# Designing a minibinder for ribosomal RNA small subunit methyltransferase I

How can a small protein grip a surface that mixes exposed backbone, nonpolar patches and positive charges? Polar groups give up water on binding and need new partners, while nonpolar groups need a close fit. This is the problem posed by a strand edge and its neighboring helices on ribosomal RNA small subunit methyltransferase I from Gammaproteobacteria.

Target sequence: MKQNDQTEISAGTLYIVPTPIGNLGDITQRALTVLSDADLIAAEDTRHTGMLLQHFAINARLFALHDHNEQQKADHLISRLQAGQSIALVSDAGTPLINDPGYHLVSKCREAGLKVVPSPVPVRRSQH

Starting binder, 90 residues: SPEYSPEERRELRRRRDLFLEFLLRRMRERGESEEAIRRAPEVVRMMMSFEYGFVEPGEEPPDEVDAREFGRVLRYLREFERELRRLRGQ

Predicted starting complex, target first:
């Protein structure tokens, strides 16, 4: 976040933030900027994301996505986006898989005509 | 969400209660604010729901939490787990 309160992210936009599994040193500067500037951080793994936010001293609102009320949660997040809030969706080590809560949210955002912006994915050296 | 047997539910509840007792004691010892102490049981319920899918009937927690508040509970949880290991090693 820059001085003079200008953010480097857009209102009403869902940012997909892939984070490294187990090694916080692999997170990109762009990802940290998005996490710092977003109005809400939606997490598939709240323990991992919570520890990441603590490690980098990011002051944010954390929203849990891995609950059984996925439809109602997605609708709620979409209403926030339509109201102009920015949301960072934190997904472990890549774009959410089709069965992940994040994939459902992304799909519904696209159906609603909302902007979805992926962040660069850290380079992987295994068959993950 | 996972389905737990009655025995598994009792064990999760026991572990939660032990942690909550540890958490409240340490928060008071360290001079955490009265508001943080008051909030702690709800944040622990959020943690149990988020991490284990464990929700008591009539006690559904909110889906959103302040990241610093949640991170504080996670720090105490790591301390609790470390303390348990230390006691078993004695």

All structures and binding changes here are computed predictions, not measurements.

In the starting model, binder residues 63 to 67 run alongside target residues 60 to 64, while the binder's second and third helices meet the target helix carrying T46 and R47. Every substitution is in the binder. Each variant is compared with the parent sequence, the best design so far, and only improvements are carried forward.

## 1. R78E

R78, on the binder's third helix, rests against target M51. What does reversing its charge do?

Computed binding goes up, and R78E joins the parent sequence. Glutamate still touches M51, so the contacts do not explain the gain. A negative charge may simply suit the neighborhood of target R47 better.

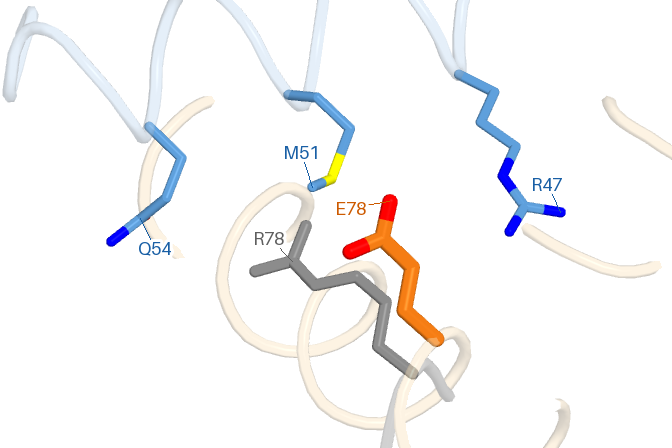
R78E with target R47, M51 and Q54, showing the old side chain in gray, the new one in orange and target residues in blue. Here and below, any dashes link polar atoms that lie close in one sampled model; the text follows the consensus of the predictions, so the two can differ.

## 2. E60H/E81I

Binder E60 lies in a loop without a lasting target contact, while E81, on the third helix, forms a salt bridge with target R47. How do histidine and isoleucine fare in their places?

The variant is a poorer predicted binder. Neither new residue holds a contact with the target. The lost salt bridge is the likelier cause, though the two substitutions are not separated.

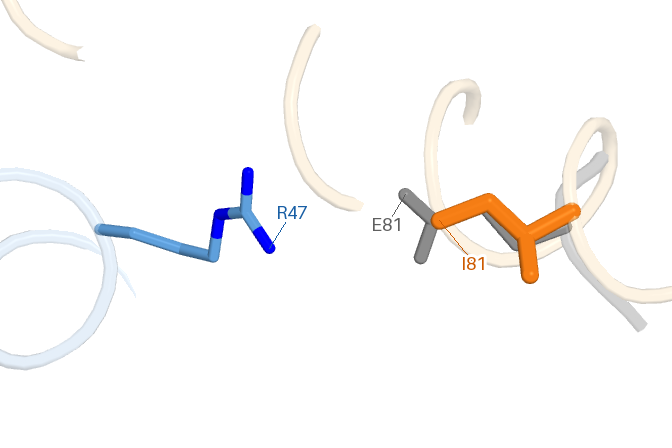
E81I beside target R47.

## 3. V65M/A67I

Binder V65, in the strand, touches target L62, and A67, on the third helix, touches target L53 and A60. Both also make backbone hydrogen bonds. What follows from enlarging them?

Computed binding goes down sharply. The backbone bonds survive, but M65 loses the packing against L62, while I67 adds contacts with target G50 and N59. Isoleucine may crowd a small space, although either substitution could be responsible.

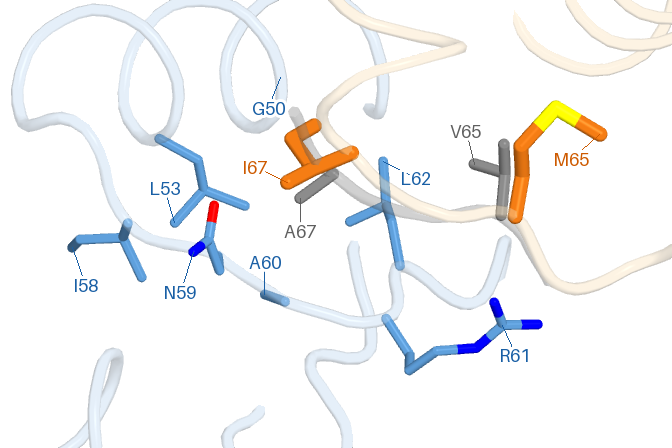
V65M/A67I with target G50, L53, N59, A60 and L62.

## 4. S1L/A67Y

S1, at the binder's tip, only grazes target H68, and A67 sits against target L53 and A60. What happens with leucine and tyrosine here?

The pair is expected to reduce affinity greatly. No reliable bound arrangement emerges, so new contacts cannot be read. Since S1 contributes so little contact, a ring too large for the alanine's space is the more plausible cause.

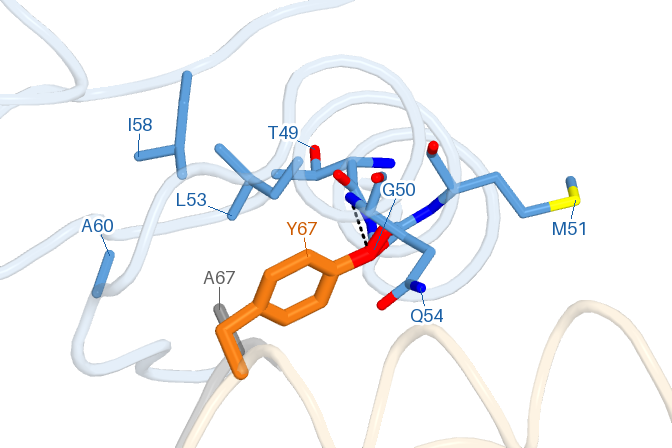
A67Y among target G50, L53, Q54, I58 and A60.

## 5. D63E

Binder loop residue D63 touches target F63, forms a salt bridge with target K73 and shares a backbone hydrogen bond with target A64. Does lengthening this acid by one carbon matter?

It is predicted to weaken binding. E63 keeps the backbone bond and still touches F63 and K73, but the salt bridge is gone. The longer side chain probably carries its charge out of position.

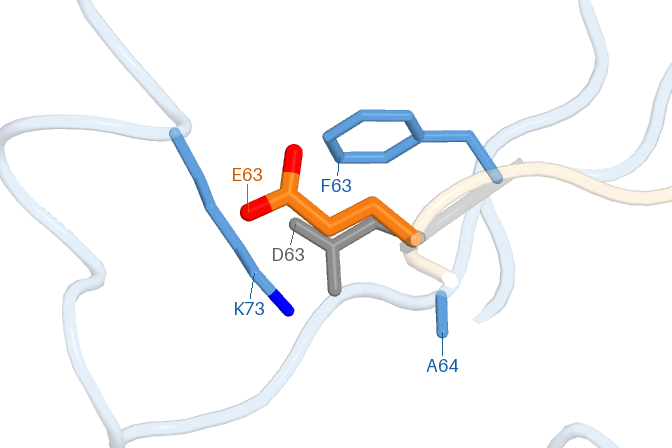
D63E with target F63, A64 and K73.

## 6. R75G

R75, on the binder's third helix, leans on target Q54. What comes of removing its side chain?

Computed binding is essentially unchanged, and the parent sequence keeps arginine. Glycine merely brushes target M51, which suggests that the contact with Q54 is dispensable.

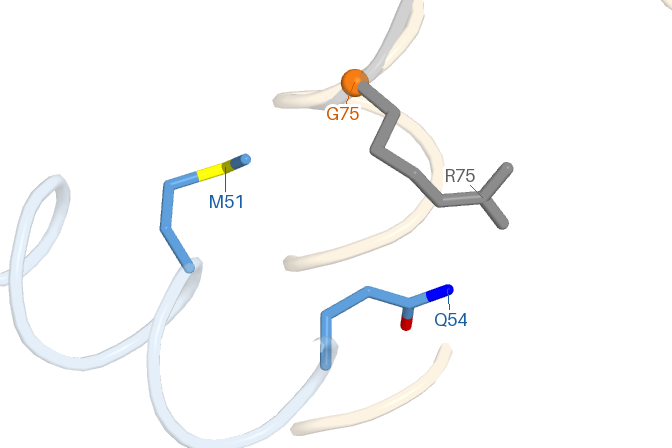
R75G near target M51 and Q54.

## 7. F70L

The ring of F70, on the binder's third helix, lies against target T46 and L62. How does leucine compare?

This substitution is expected to reduce affinity. L70 makes only glancing contact with the same two residues. Leucine is also nonpolar, but it appears too small to fill the space the ring occupies.

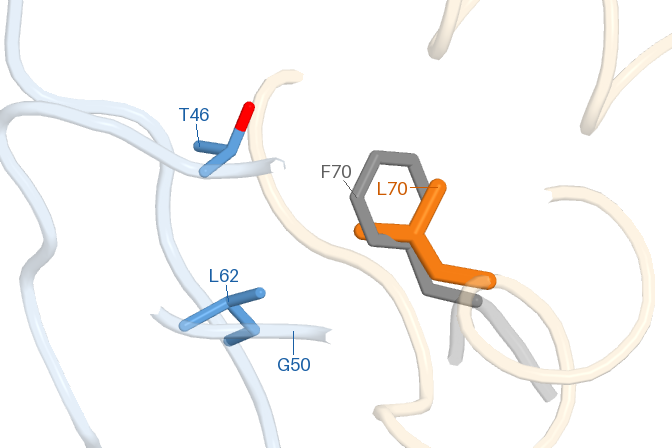
F70L with target T46, G50 and L62.

## 8. D63F/V65D

Binder D63 pairs its charge with target K73, while V65 lies against target L62. What if the first becomes aromatic and the second acidic?

The result is a far poorer predicted binder, with no dependable placement on the target. Phenylalanine cannot form the salt bridge, and aspartate, which generally favors strands less than valine does, would put a charge beside a leucine. Either or both could explain the loss.

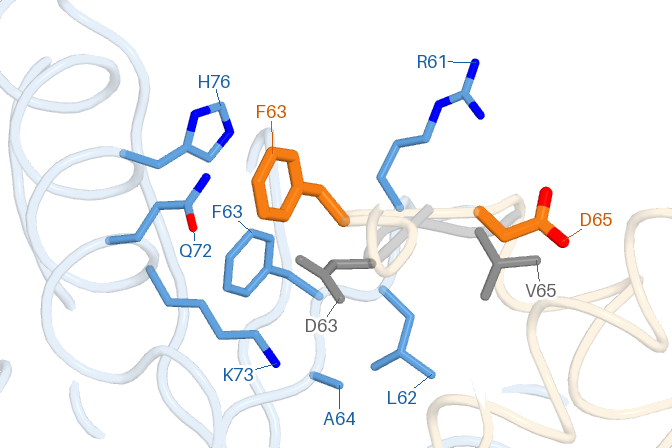
D63F/V65D with target R61, L62, F63, A64 and K73.

## 9. E51I

E51, on the binder's second helix, hydrogen bonds to target T46 and the backbone of target R47, and also rests against R47. What does a nonpolar side chain do here?

E51I is predicted to strengthen binding and is carried forward. Isoleucine keeps the packing against R47 without either hydrogen bond, and binder E78 loses touch with target M51. Those bonds may not have repaid the cost of drawing a charged group out of water.

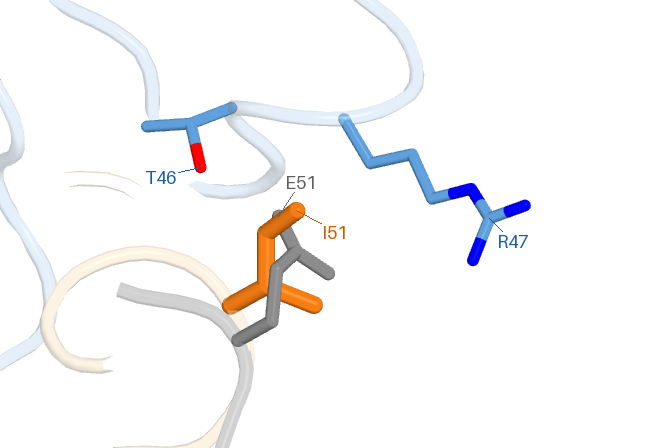
E51I beside target T46 and R47.

## 10. F50N

Neighboring binder residue F50 covers target T46 and A64, and its backbone hydrogen bonds to target H66. How does a small, polar asparagine perform?

Computed binding goes down steeply. N50 touches T46 and gains a hydrogen bond to it, but the A64 and H66 contacts disappear. The new bond seems a poor exchange for the ring's broad surface.

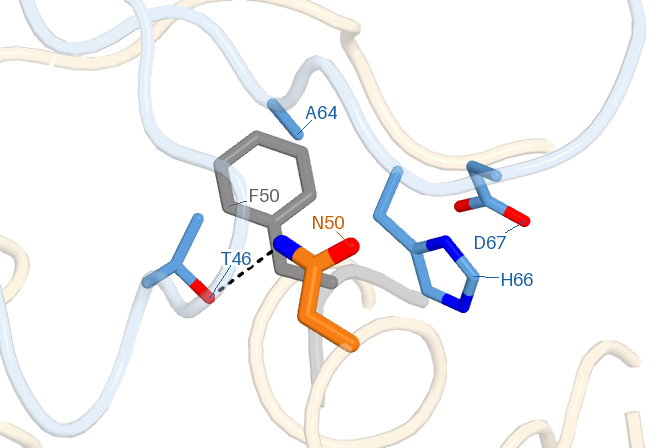
F50N with target T46, A64, H66 and D67.

## 11. E64Q/D66E

In the binder's strand, E64 touches target L40 and forms salt bridges with target R61 and R80, while D66 skims target A60 and R61. What is the effect of neutralizing one acid and lengthening the other?

Together they are predicted to weaken binding severely, and the complex can no longer be modelled with confidence. Losing the charge that pairs with the arginines is a plausible cause, but D66E may contribute.

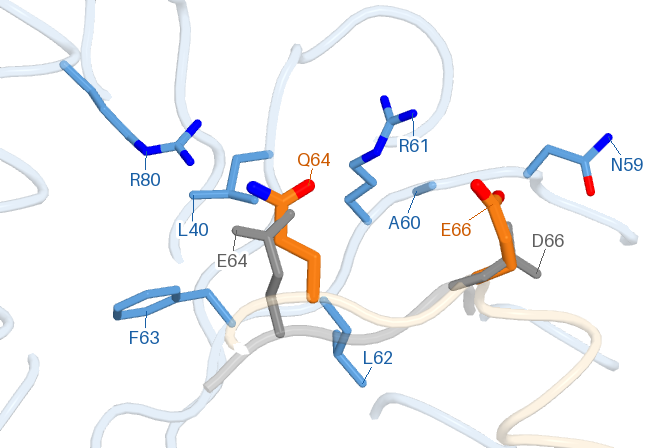
E64Q/D66E with target L40, A60, R61 and R80.

## 12. A67G

The methyl group of binder A67 nestles against target L53 and A60. What happens without it?

The variant is a poorer predicted binder. Glycine keeps only the backbone bond to A60. Elsewhere, binder R68 and E78 pick up target I58 and M51, respectively, while binder R75 leaves target Q54. The methyl probably fills a small hollow, and glycine may also loosen the helix.

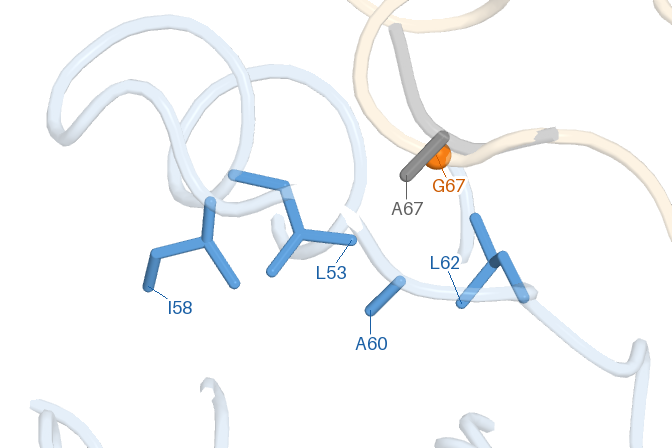
A67G with target L53, I58, A60 and L62.

## 13. V65I/R75S

Binder V65 shares a backbone hydrogen bond with target L62, and R75 touches target Q54. Do isoleucine and serine make a difference?

Predicted affinity stays about level, so neither is kept. I65 preserves the backbone bond, while S75 and the backbone of binder G71 hydrogen bond to Q54. Isoleucine likely suits the strand much as valine does, and the new bonds bring no evident net gain.

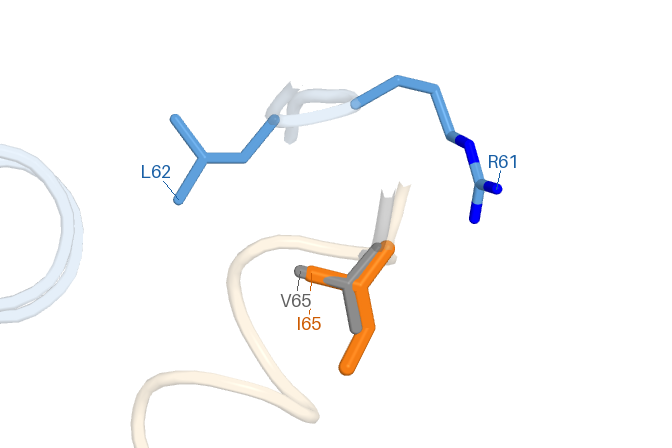
V65I beside target R61 and L62.

## 14. R68K/E81D

On the binder's third helix, R68 touches and hydrogen bonds to target N59, and E81 pairs with target R47. What if both shorten but keep their charges?

Computed binding holds steady, and the parent sequence stands. K68 scarcely reaches N59, whereas D81 retains the salt bridge. This suggests that the bond to N59 matters little and that R47 accepts either acid.

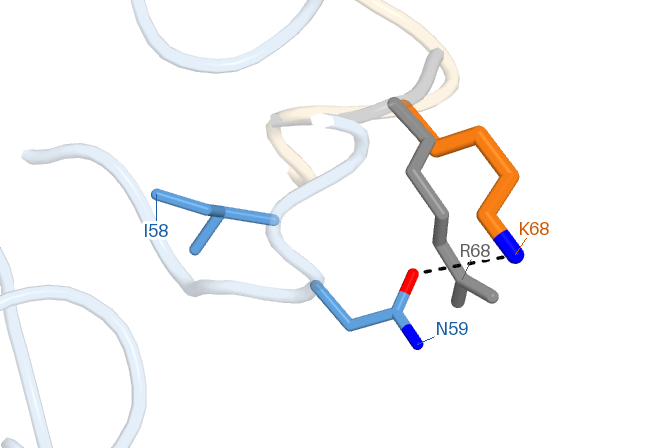
R68K near target I58 and N59.

## 15. F50W/F70Y

Binder F50 lies against target T46 and A64, and F70 against target T46, G50 and L62. How do larger aromatics bearing polar groups fare?

The pair is expected to enhance affinity, and both enter the parent sequence. W50 keeps the old contacts, including the backbone bond to target H66. Y70 leaves G50 but still touches T46 and L62, adding a hydrogen bond to T46, and binder E78 regains target M51. The broader ring, the new bond or both may account for the gain.

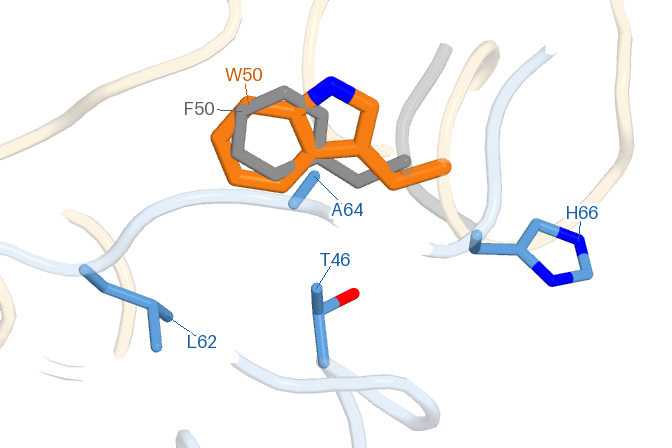
F50W with target T46, L62, A64 and H66.

## 16. E64Q

Binder E64 touches target L40 and bridges target R61 and R80. What does its neutral counterpart do alone?

Computed binding goes down. Q64 hydrogen bonds to R61 and touches target F63, but the salt bridges and the L40 contact are lost, so the charge appears important. The drop is smaller than with E64Q/D66E, although the parent sequence also differs.

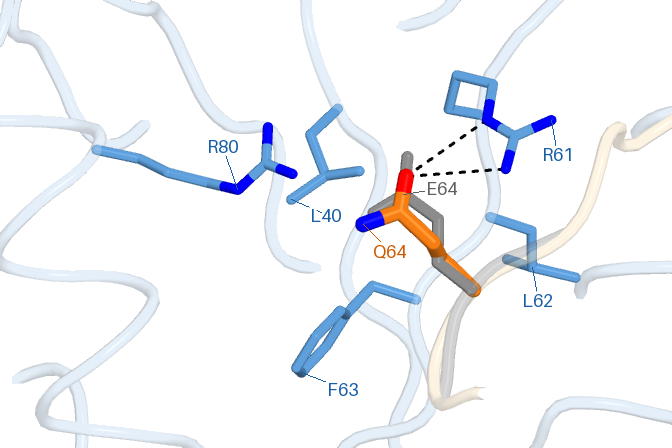
E64Q with target L40, R61, F63 and R80.

## 17. E81K

Binder E81 forms a salt bridge with target R47. How does the interface respond to lysine?

E81K is expected to reduce affinity markedly. It places a positive charge close to R47, while binder W50 loses its bond to target H66 and binder E78 leaves target M51. Repulsion is the likely cause, consistent with the milder loss in the variant carrying isoleucine here and the tolerance of aspartate.

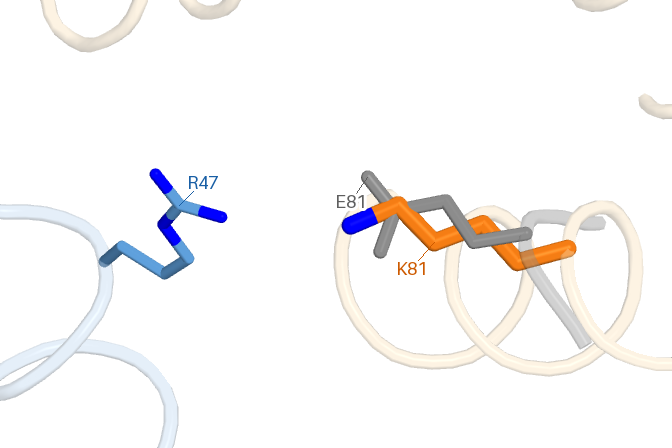
E81K beside target R47.

## 18. I51T

Binder I51 rests against target R47. What changes with threonine, which is also branched but smaller and polar?

The substitution is predicted to weaken binding. T51 only brushes target T46 and R47. Since isoleucine outperforms both threonine and glutamate in the predictions, this position seems to favor nonpolar bulk.

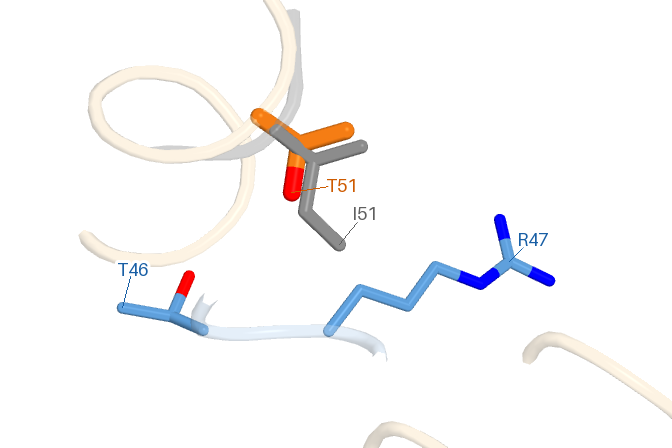
I51T with target T46 and R47.

## 19. D66Q

Binder D66 makes only faint contact with target A60 and R61. Does exchanging it for neutral glutamine matter?

Computed binding is much the same, and the substitution is not kept. Q66 settles against R61, but binder W50 and R68 lose their hydrogen bonds to target H66 and N59, and binder A67 loses its packing against target A60. These shifts may offset one another, and the charge at 66 seems unnecessary.

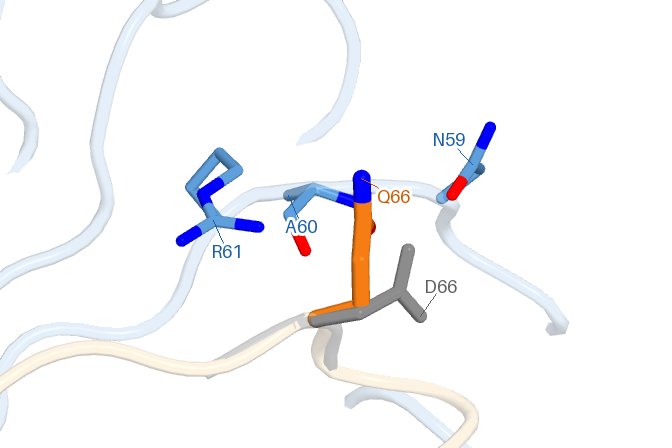
D66Q with target N59, A60 and R61.

## The resulting design

The best design carries F50W/E51I/F70Y/R78E. It is a far better predicted binder than the start, and its interface is modelled with confidence.

Final sequence: SPEYSPEERRELRRRRDLFLEFLLRRMRERGESEEAIRRAPEVVRMMMSWIYGFVEPGEEPPDEVDAREYGRVLRYLEEFERELRRLRGQ

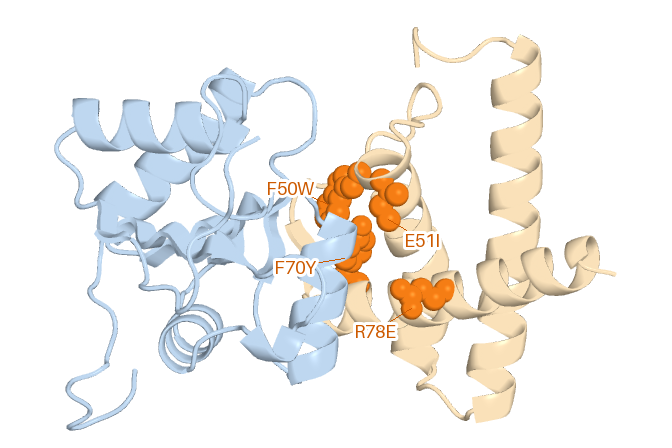
The whole final complex, with the target in pale blue, the binder in pale orange and the side chains of F50W/E51I/F70Y/R78E as orange spheres.

## What this target wants from a binder

The predictions favor a binder whose backbone at 63, 65 and 67 pairs with target A64, L62 and A60, with acids placed to meet the target's positive charges. Binder position 63 prefers aspartate for target K73, position 64 glutamate for target R61 and R80, and position 81 either acid for target R47.

Around target T46, the predictions favor large aromatics at binder positions 50 and 70, with tryptophan and tyrosine the best pair tried. Isoleucine suits binder position 51, valine or isoleucine suits 65, and alanine fits 67. Glutamate is preferred to arginine at 78, while 66, 68 and 75 appear more forgiving.

The modelled results argue against shrinking the aromatics, placing a polar residue at binder position 51, neutralizing 64 or using glycine at 67. Bulky residues at 67 also look risky, though they appear only alongside other substitutions. A positive charge at binder position 81, facing target R47, is among the clearest things to avoid.